# Mutating a minibinder against a Pseudomonas AraC family protein

The target was an AraC family ligand binding domain-containing protein from Pseudomonas.

Target sequence: MPPKGHEKIVRRSIPGLPSLPRPVYGRTESLPNRALTRRHSHPWVQLSYAIAGVLEIQTSGGRFIAPPQRAVWIPAGVPHRVFSSPRTEMRSLYLDCSVTTWAAPDSCQVLAVSSLLRELIRAFSELPVEYVEDSADGRLAQVLLDQLAAAPQLDLMLPLPHDVRRRALDRSQPAPPEPAP

Starting binder sequence: DDDEVILVLTKDGKLVRVDDDIVELPEDEEDIDEDEFTVNGKTYLVVIPAGSLSSVDEISVSGSNEDDLRITFTDEDGNKQVYVPDNGDFKLV

This is the structural model for those sequences.
Amino acid sequence: MPPKGHEKIVRRSIPGLPSLPRPVYGRTESLPNRALTRRHSHPWVQLSYAIAGVLEIQTSGGRFIAPPQRAVWIPAGVPHRVFSSPRTEMRSLYLDCSVTTWAAPDSCQVLAVSSLLRELIRAFSELPVEYVEDSADGRLAQVLLDQLAAAPQLDLMLPLPHDVRRRALDRSQPAPPEPAP
Amino acid sequence: DDDEVILVLTKDGKLVRVDDDIVELPEDEEDIDEDEFTVNGKTYLVVIPAGSLSSVDEISVSGSNEDDLRITFTDEDGNKQVYVPDNGDFKLV
């Protein structure tokens, strides 16, 4: 008799990425159920985008909601969590700082995703990880970067979903001798 | 990344610790609530799928380290349920 899978949390691992194999790296993820990541950061820019479903990106400053008409630009080094709706098709882009010099912001932003930008993301995400840069594939990556730079920025940061103050009232117990952050 | 732990309150009343990169919830979850707390420099994200317990109104925490945590869920009626560490996860007291 099989285990009762409907009661189980599904755990996934993402292989470590020591560095970007190309200046723009695309990762496709199919998430049939609601999912979330641990808070993390990395030394490259992330564009979080769902071609289907809805993403929520949480940072220390607030949260951002991205249906398929929007994407969330997460600068290098910014800690974030990603939450997904059920039936989400993610198209994350990781971008080296050397190719995103136009937008060296220190905070997340929401970008408007035009039909052109969406199809560029889709097409780019179907390329091999180590695409040939001096080729049509590399030119596709360059057009993608141009469209990201031109995408309208939207002021759509929302407050975090829960009031941390309620938890803080009950967590007054002191830490051991190590200093608390 | 290594200083955050995800805790998921399952429908059978367990509070499950997850250290993986991605946590995918069971397919029958309609909605979730989430909250976080920090103990001894480590952040815990508590994820509460709809229907795991009664509607959770508040989460309170006591303890100075992972081994002596007490996590209290208070529902909208004021009833409290307390979870303590048990074999890498948590159990209801």
């Amino acid at each position: 008799m099989p285990p009762k899978g409907h009661e189980k949390i599904v755990r996934r691992s993402i292989p470590g990425l020591p560095s970007l194999p190309r200046p723009v790296y695309g990762r496709t993820e199919s998430l049939p159920n609601r999912a979330l990541t641990r808070r993390h950061s990395h030394p490259w820019v992330q564009l979080s985008y769902a071609i289907a479903g809805v993403l929520e990106i949480q940072t220390s400053g607030g949260r951002f909601i991205a249906p398929p008409q929007r994407a969330v630009w997460i600068p290098a080094g910014v800690p974030h969590r990603v939450f997904s709706s059920p039936r989400t098709e993610m198209r994350s882009l990781y971008l080296d700082c050397s190719v995103t010099t136009w937008a060296a912001p220190d905070s997340c932003q929401v970008l408007a995703v035009s039909s052109l930008l969406r199809e560029l993301i889709r097409a780019f995400s179907e390329l091999p990880v180590e695409y040939v840069e001096d080729s049509a594939d590399g030119r596709l990556a360059q057009v993608l970067l141009d469209q990201l730079a031109a995408a309208p920025q939207l002021d759509l940061m929302l407050p975090l979903p829960h009031d941390v103050r309620r938890r803080a009232l009950d967590r007054s117990q002191p830490a051991p001798p190590e200093p608390a952050p | 990344d290594d200083d955050e732990v995800i805790l998921v309150l399952t429908k059978d009343g367990k509070l499950v610790r997850v250290d993986d990169d991605i946590v995918e919830l069971p397919e029958d979850e309609e909605d979730i609530d989430e909250d976080e707390f920090t103990v001894n420099g480590k952040t815990y994200l508590v994820v509460i799928p709809a229907g795991s317990l009664s509607s959770v109104d508040e989460i309170s925490v006591s303890g100075s380290n992972e081994d002596d945590l007490r996590i209290t869920f208070t529902d909208e009626d004021g009833n409290k349920q307390v979870y303590v560490p048990d074999n890498g996860d948590f159990k209801l007291v």

Every structure and effect on binding described here was computed rather than measured.

## The fourth strand and a nearby loop

The first variant put phenylalanine in place of the binder's Glu34, a fourth-strand residue that hydrogen-bonded to target Gln58 and rested against Phe83, near the like-charged Glu56. This was expected to reduce affinity greatly, so the starting design remained the current lead. The ring touched target Gln58 and Phe83, but the hydrogen bond disappeared, as did salt bridges elsewhere to target Arg38 and Arg39. Polar bonding probably mattered more here than relieving repulsion.

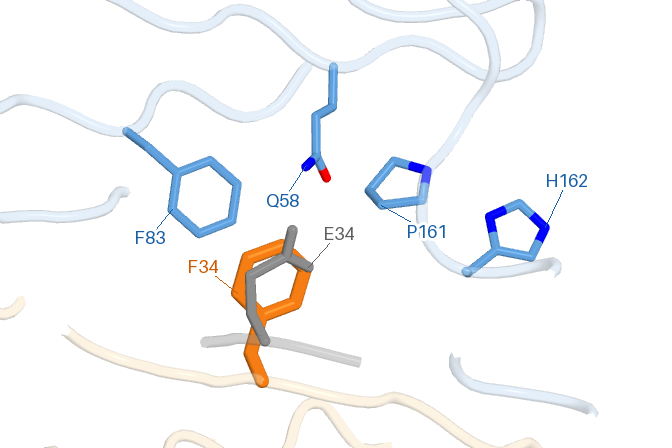
Phenylalanine (orange) in place of binder Glu34 (gray), with target Gln58, Phe83, Pro161 and His162 in blue. These views use one predicted model apiece and draw its polar contacts as dashes; the description keeps to bonds found in a majority of the models.

Next came phenylalanine in place of Leu25, a loop residue lying against target Arg34, together with isoleucine in place of Glu34. Again, a large reduction in affinity was predicted. Phe25 kept only its backbone pairing with target Arg34, while Ile34 touched target Phe83 but could not hydrogen-bond to Gln58. Either mutation could have been responsible.

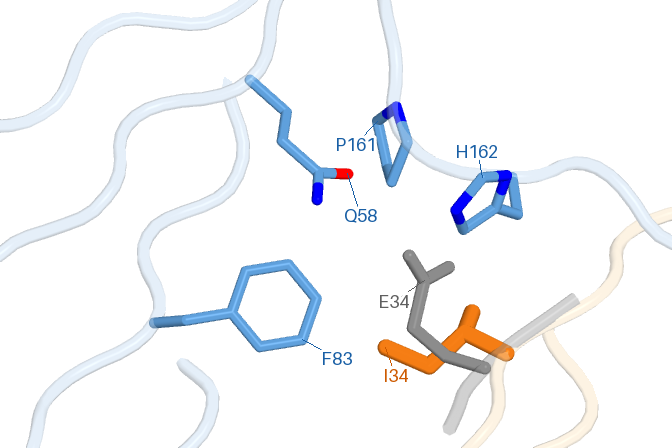
Isoleucine in place of binder Glu34, near target Gln58 and Phe83.

## The first three strands

Another variant combined tryptophan in place of Glu4 with tyrosine in place of Val18. First-strand Glu4 had formed salt bridges with target Arg39 and Arg81, and second-strand Val18 had contacted target Arg11. Expected affinity fell sharply. The binder could not be placed reliably, so lost charge pairing and added bulk were only possible explanations.

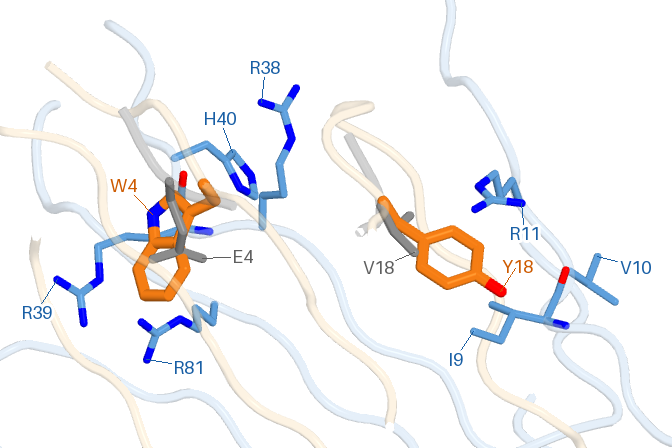
Tryptophan in place of binder Glu4 and tyrosine in place of Val18, overlaid on the earlier pose with target Arg11, Arg39 and Arg81.

Isoleucine in place of Glu24 was paired with serine in place of Asp33. On the third strand, Glu24 had lain against target Val10, Pro32, Asn33 and Ala35 and formed a salt bridge with Arg12; the binder's fourth-strand Asp33 had no consistent partner. The pair was expected to enhance affinity, and this variant became the current lead.

In a shifted pose, Ile24 retained backbone pairing with target Val10, traded the Arg12 salt bridge for packing and reached Leu31. Ser33 only grazed the target, while binder Glu34 gained a salt bridge to target Arg167. A nonpolar side chain plausibly suited the patch around target Val10 and Leu31, although neither mutation was tested alone.

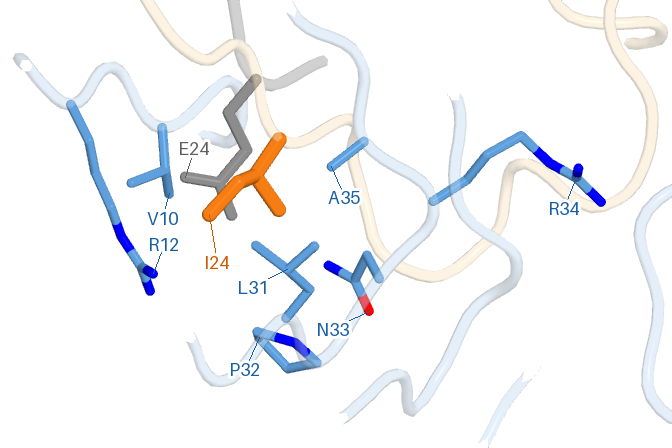
Isoleucine in place of binder Glu24, among target Val10, Arg12, Leu31, Asn33 and Ala35.

## The first strand and its adjoining loop

Isoleucine in place of Thr10 altered a first-strand residue that lightly brushed target Ile9. Compared with the current lead, it was expected to reduce affinity severely. Ile10 made no lasting contact, and the binder shifted, losing the salt bridge from its Asp21 to target Arg38. The local contacts did little to explain so large an effect.

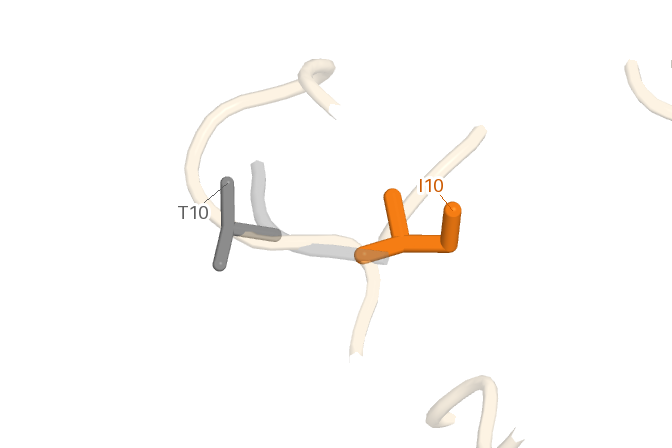
Isoleucine in place of binder Thr10, with the old binder overlaid on the new pose and no target residue close enough to draw.

In the adjoining loop, valine was tried in place of Asp12, which had only skimmed target His6. The prediction was for much lower affinity. No dependable pose emerged, and that faint contact offered no explanation. Aspartate may instead have supported the loop's shape.

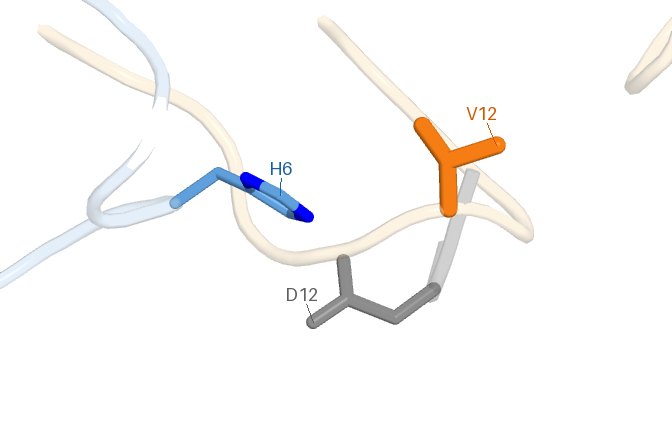
Valine in place of binder Asp12, overlaid on the earlier pose beside target His6.

Methionine in place of Glu4 changed a residue that, in the current lead, contacted target Arg38 and Arg39 and formed a salt bridge with Arg81. This mutation was expected to reduce affinity greatly. Methionine still lay against these arginines in a shifted pose, but lacked the salt bridge and glutamate's hydrogen bond to the target Arg39 backbone. Packing alone apparently could not satisfy this basic patch.

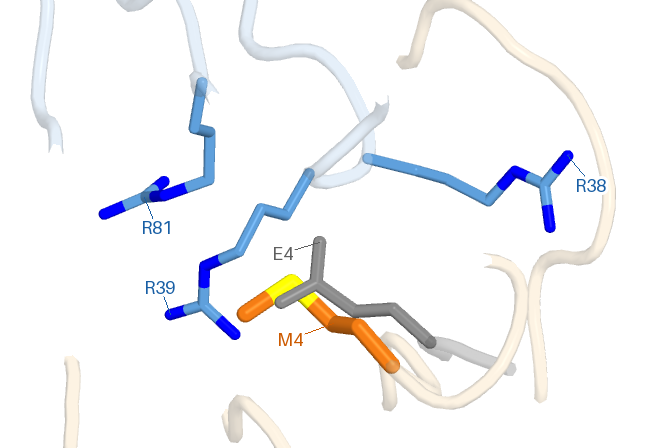
Methionine in place of binder Glu4, with target Arg38, Arg39 and Arg81.

Lysine in place of Glu4 followed, along with threonine in place of Asp20, a loop residue touching target Arg11. A steep drop in affinity was predicted, and the binding pose was uncertain. Lysine probably faced repulsion from the target's arginines, though threonine's contribution could not be separated.

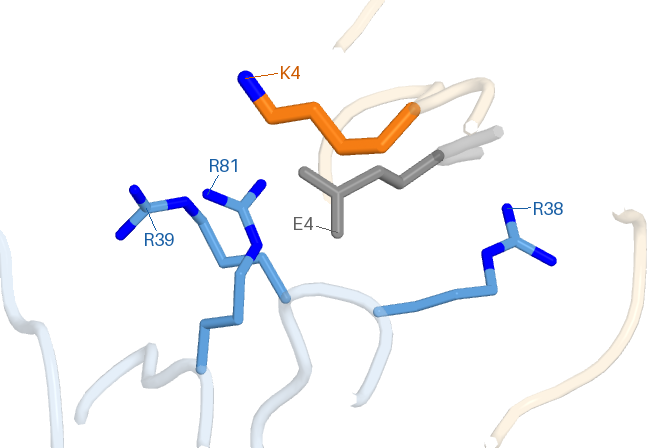
Lysine in place of binder Glu4, with target Arg38, Arg39 and Arg81.

## The third and fourth strands

One variant carried histidine in place of Ile24, which occupied the patch around target Val10 and Leu31, and methionine in place of Asp35, which contacted target Val164. Together they were expected to reduce affinity. The pose moved, His24 made only glancing contacts without backbone pairing to target Val10, and Met35 found no steady partner. The polar ring may have fitted poorly, but either mutation could have contributed.

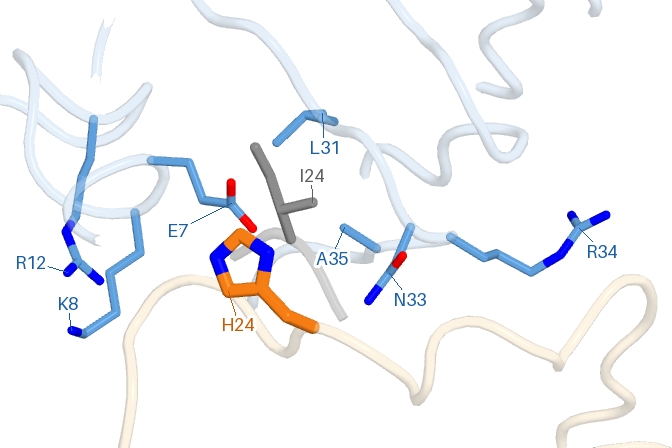
Histidine in place of binder Ile24, with target Lys8, Leu31, Arg34 and Ala35.

Valine in place of Ile22 and aspartate in place of Glu34 shortened both side chains. Ile22 had touched target Arg12, Ile14 and Glu29, while Glu34 had engaged target Gln58, Phe83 and Arg167. Predicted affinity was reduced. In the altered pose, Val22 no longer reached target Glu29, and Asp34 retained only target Phe83. Reach seemed to matter even when chemistry was conserved.

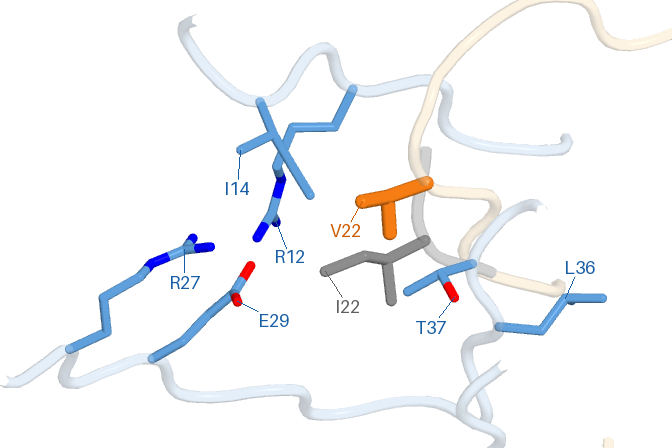
Valine in place of binder Ile22, with target Arg12, Ile14 and Glu29.

## The loops flanking the third strand

Tryptophan was introduced in place of Glu29, a loop residue in marginal contact with target Arg34. An enhancement in affinity was expected, making this variant the current lead, with Ile24 and Ser33 retained. Trp29 also merely brushed target Arg34, and binder Glu34 lost its salt bridge to target Arg167. These contacts did not explain the gain.

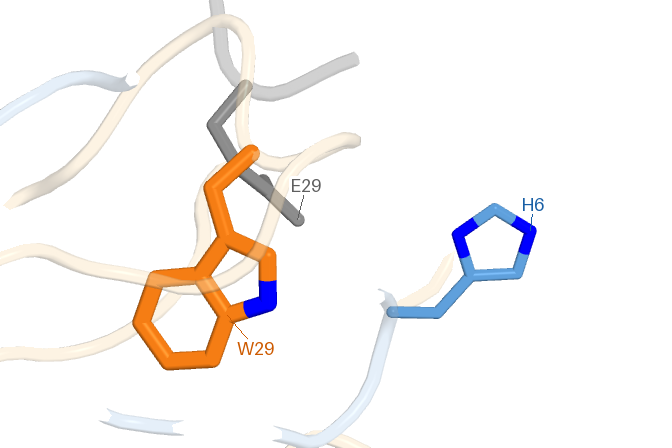
Tryptophan in place of binder Glu29, with target His6.

Glycine in place of Asp20 removed a side chain that now formed a salt bridge with target Arg11. Affinity was expected to stay about the same, and the mutation was not kept. Gly20 lost the salt bridge but preserved a backbone hydrogen bond to target Arg38, suggesting that this side chain was dispensable.

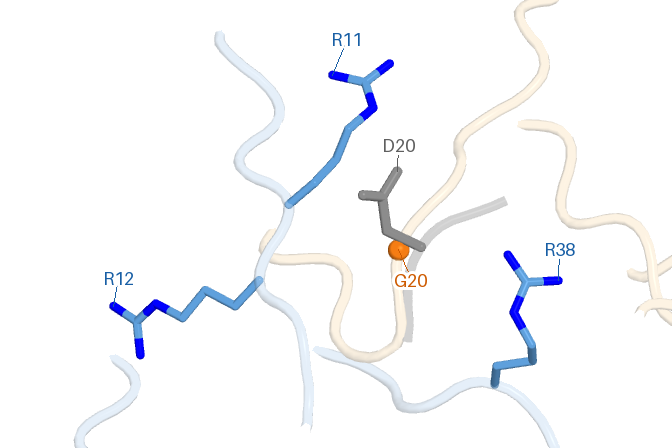
Glycine in place of binder Asp20, with target Arg11, Arg12 and Arg38.

## Nonpolar contacts along the strands

Glutamine in place of Val23 came with tyrosine in place of Phe37. Third-strand Val23 had both packed against target Leu36 and paired with its backbone, whereas fourth-strand Phe37 had no regular target contact. The combination was expected to reduce affinity markedly. No trustworthy pose resulted; glutamine may have disrupted the nonpolar contact, or tyrosine may have disturbed the binder's fold.

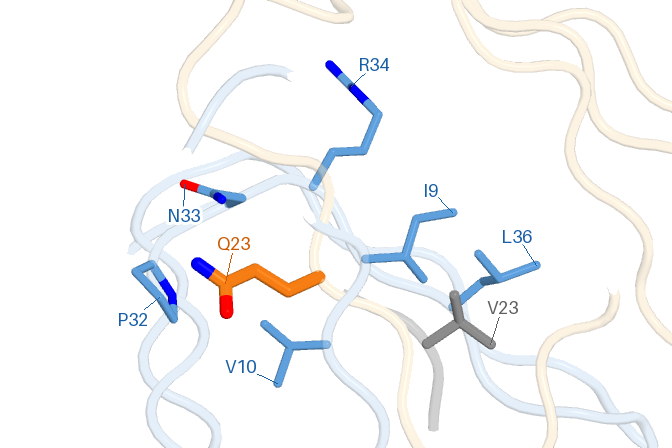
Glutamine in place of binder Val23, overlaid on the earlier pose with target Ile9, Val10 and Leu36.

Isoleucine in place of Val8, which met target Ile9 from the first strand, was combined with valine in place of Thr72, a seventh-strand residue outside the interface. Expected affinity was essentially unchanged, and the current lead stood. Ile8 met the same target residue and Val72 remained uninvolved, so the added nonpolar surface apparently found nothing new to cover.

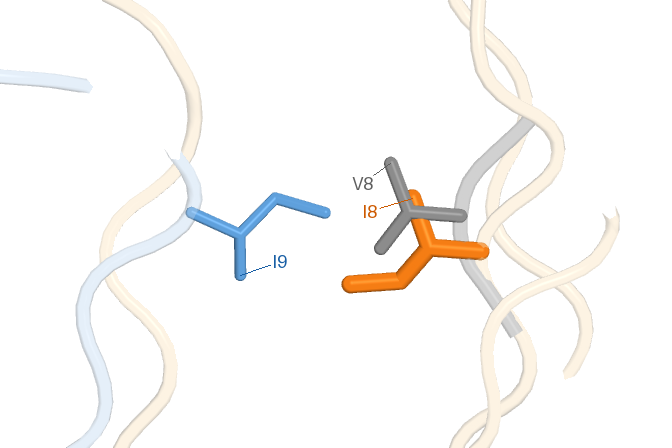
Isoleucine in place of binder Val8, beside target Ile9.

Serine in place of Ile22 changed a residue that paired with the backbone of target Arg12 and nestled against Arg12 and Ile14. A large reduction in affinity was predicted. The binder's position could not be established, but the result suggested that this site needed nonpolar bulk.

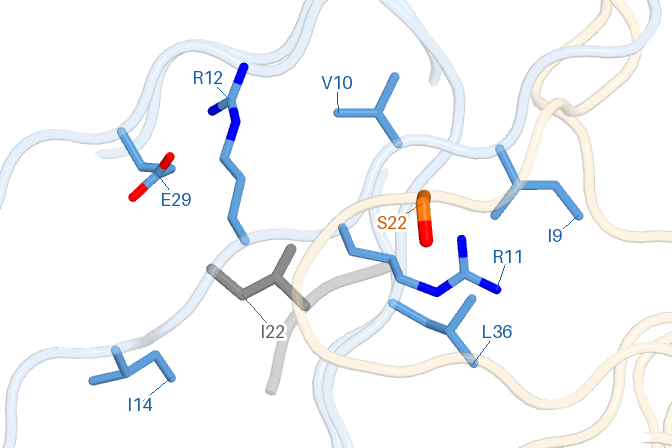
Serine in place of binder Ile22, overlaid on the earlier pose with target Arg12, Ile14 and Glu29.

## The interface as a whole

The best design overall carried isoleucine in place of Glu24, tryptophan in place of Glu29 and serine in place of Asp33. Its interface was modelled with confidence, and its mutations together were expected to enhance affinity greatly over the start.

Final binder sequence: DDDEVILVLTKDGKLVRVDDDIVILPEDWEDISEDEFTVNGKTYLVVIPAGSLSSVDEISVSGSNEDDLRITFTDEDGNKQVYVPDNGDFKLV

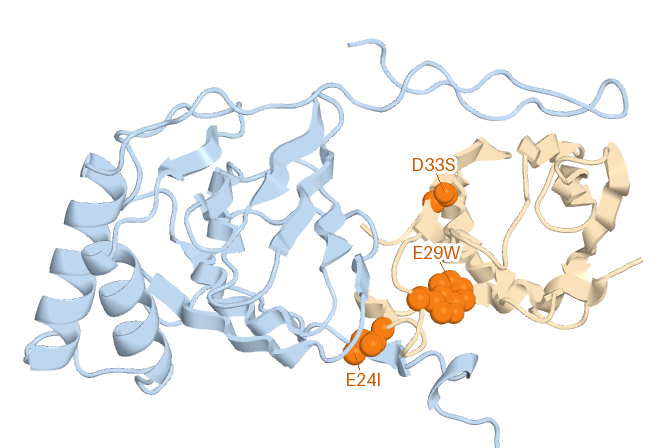
The final complex, with the target pale blue, the binder pale orange and side chains that differ from the start as orange spheres.

The predictions favored a binder whose residues 21 to 25 paired with the target backbone at Val10, Arg12, Arg34, Leu36 and Arg38, presenting branched nonpolar side chains at binder positions 22, 23 and 24. They also favored glutamate at binder position 4, facing target Arg39 and Arg81, and at binder position 34, reaching target Gln58. Evidence for positions 23, 24 and 33 came only from paired mutations, and Trp29 was favored for unclear reasons. Binder positions 8 and 20 tolerated the mutations tried.

The predictions argued against removing or reversing the charge of binder Glu4, making position 34 nonpolar, placing small or polar side chains at positions 22 to 24, and exchanging Thr10 or Asp12 for branched nonpolar residues, however little those positions touched the target.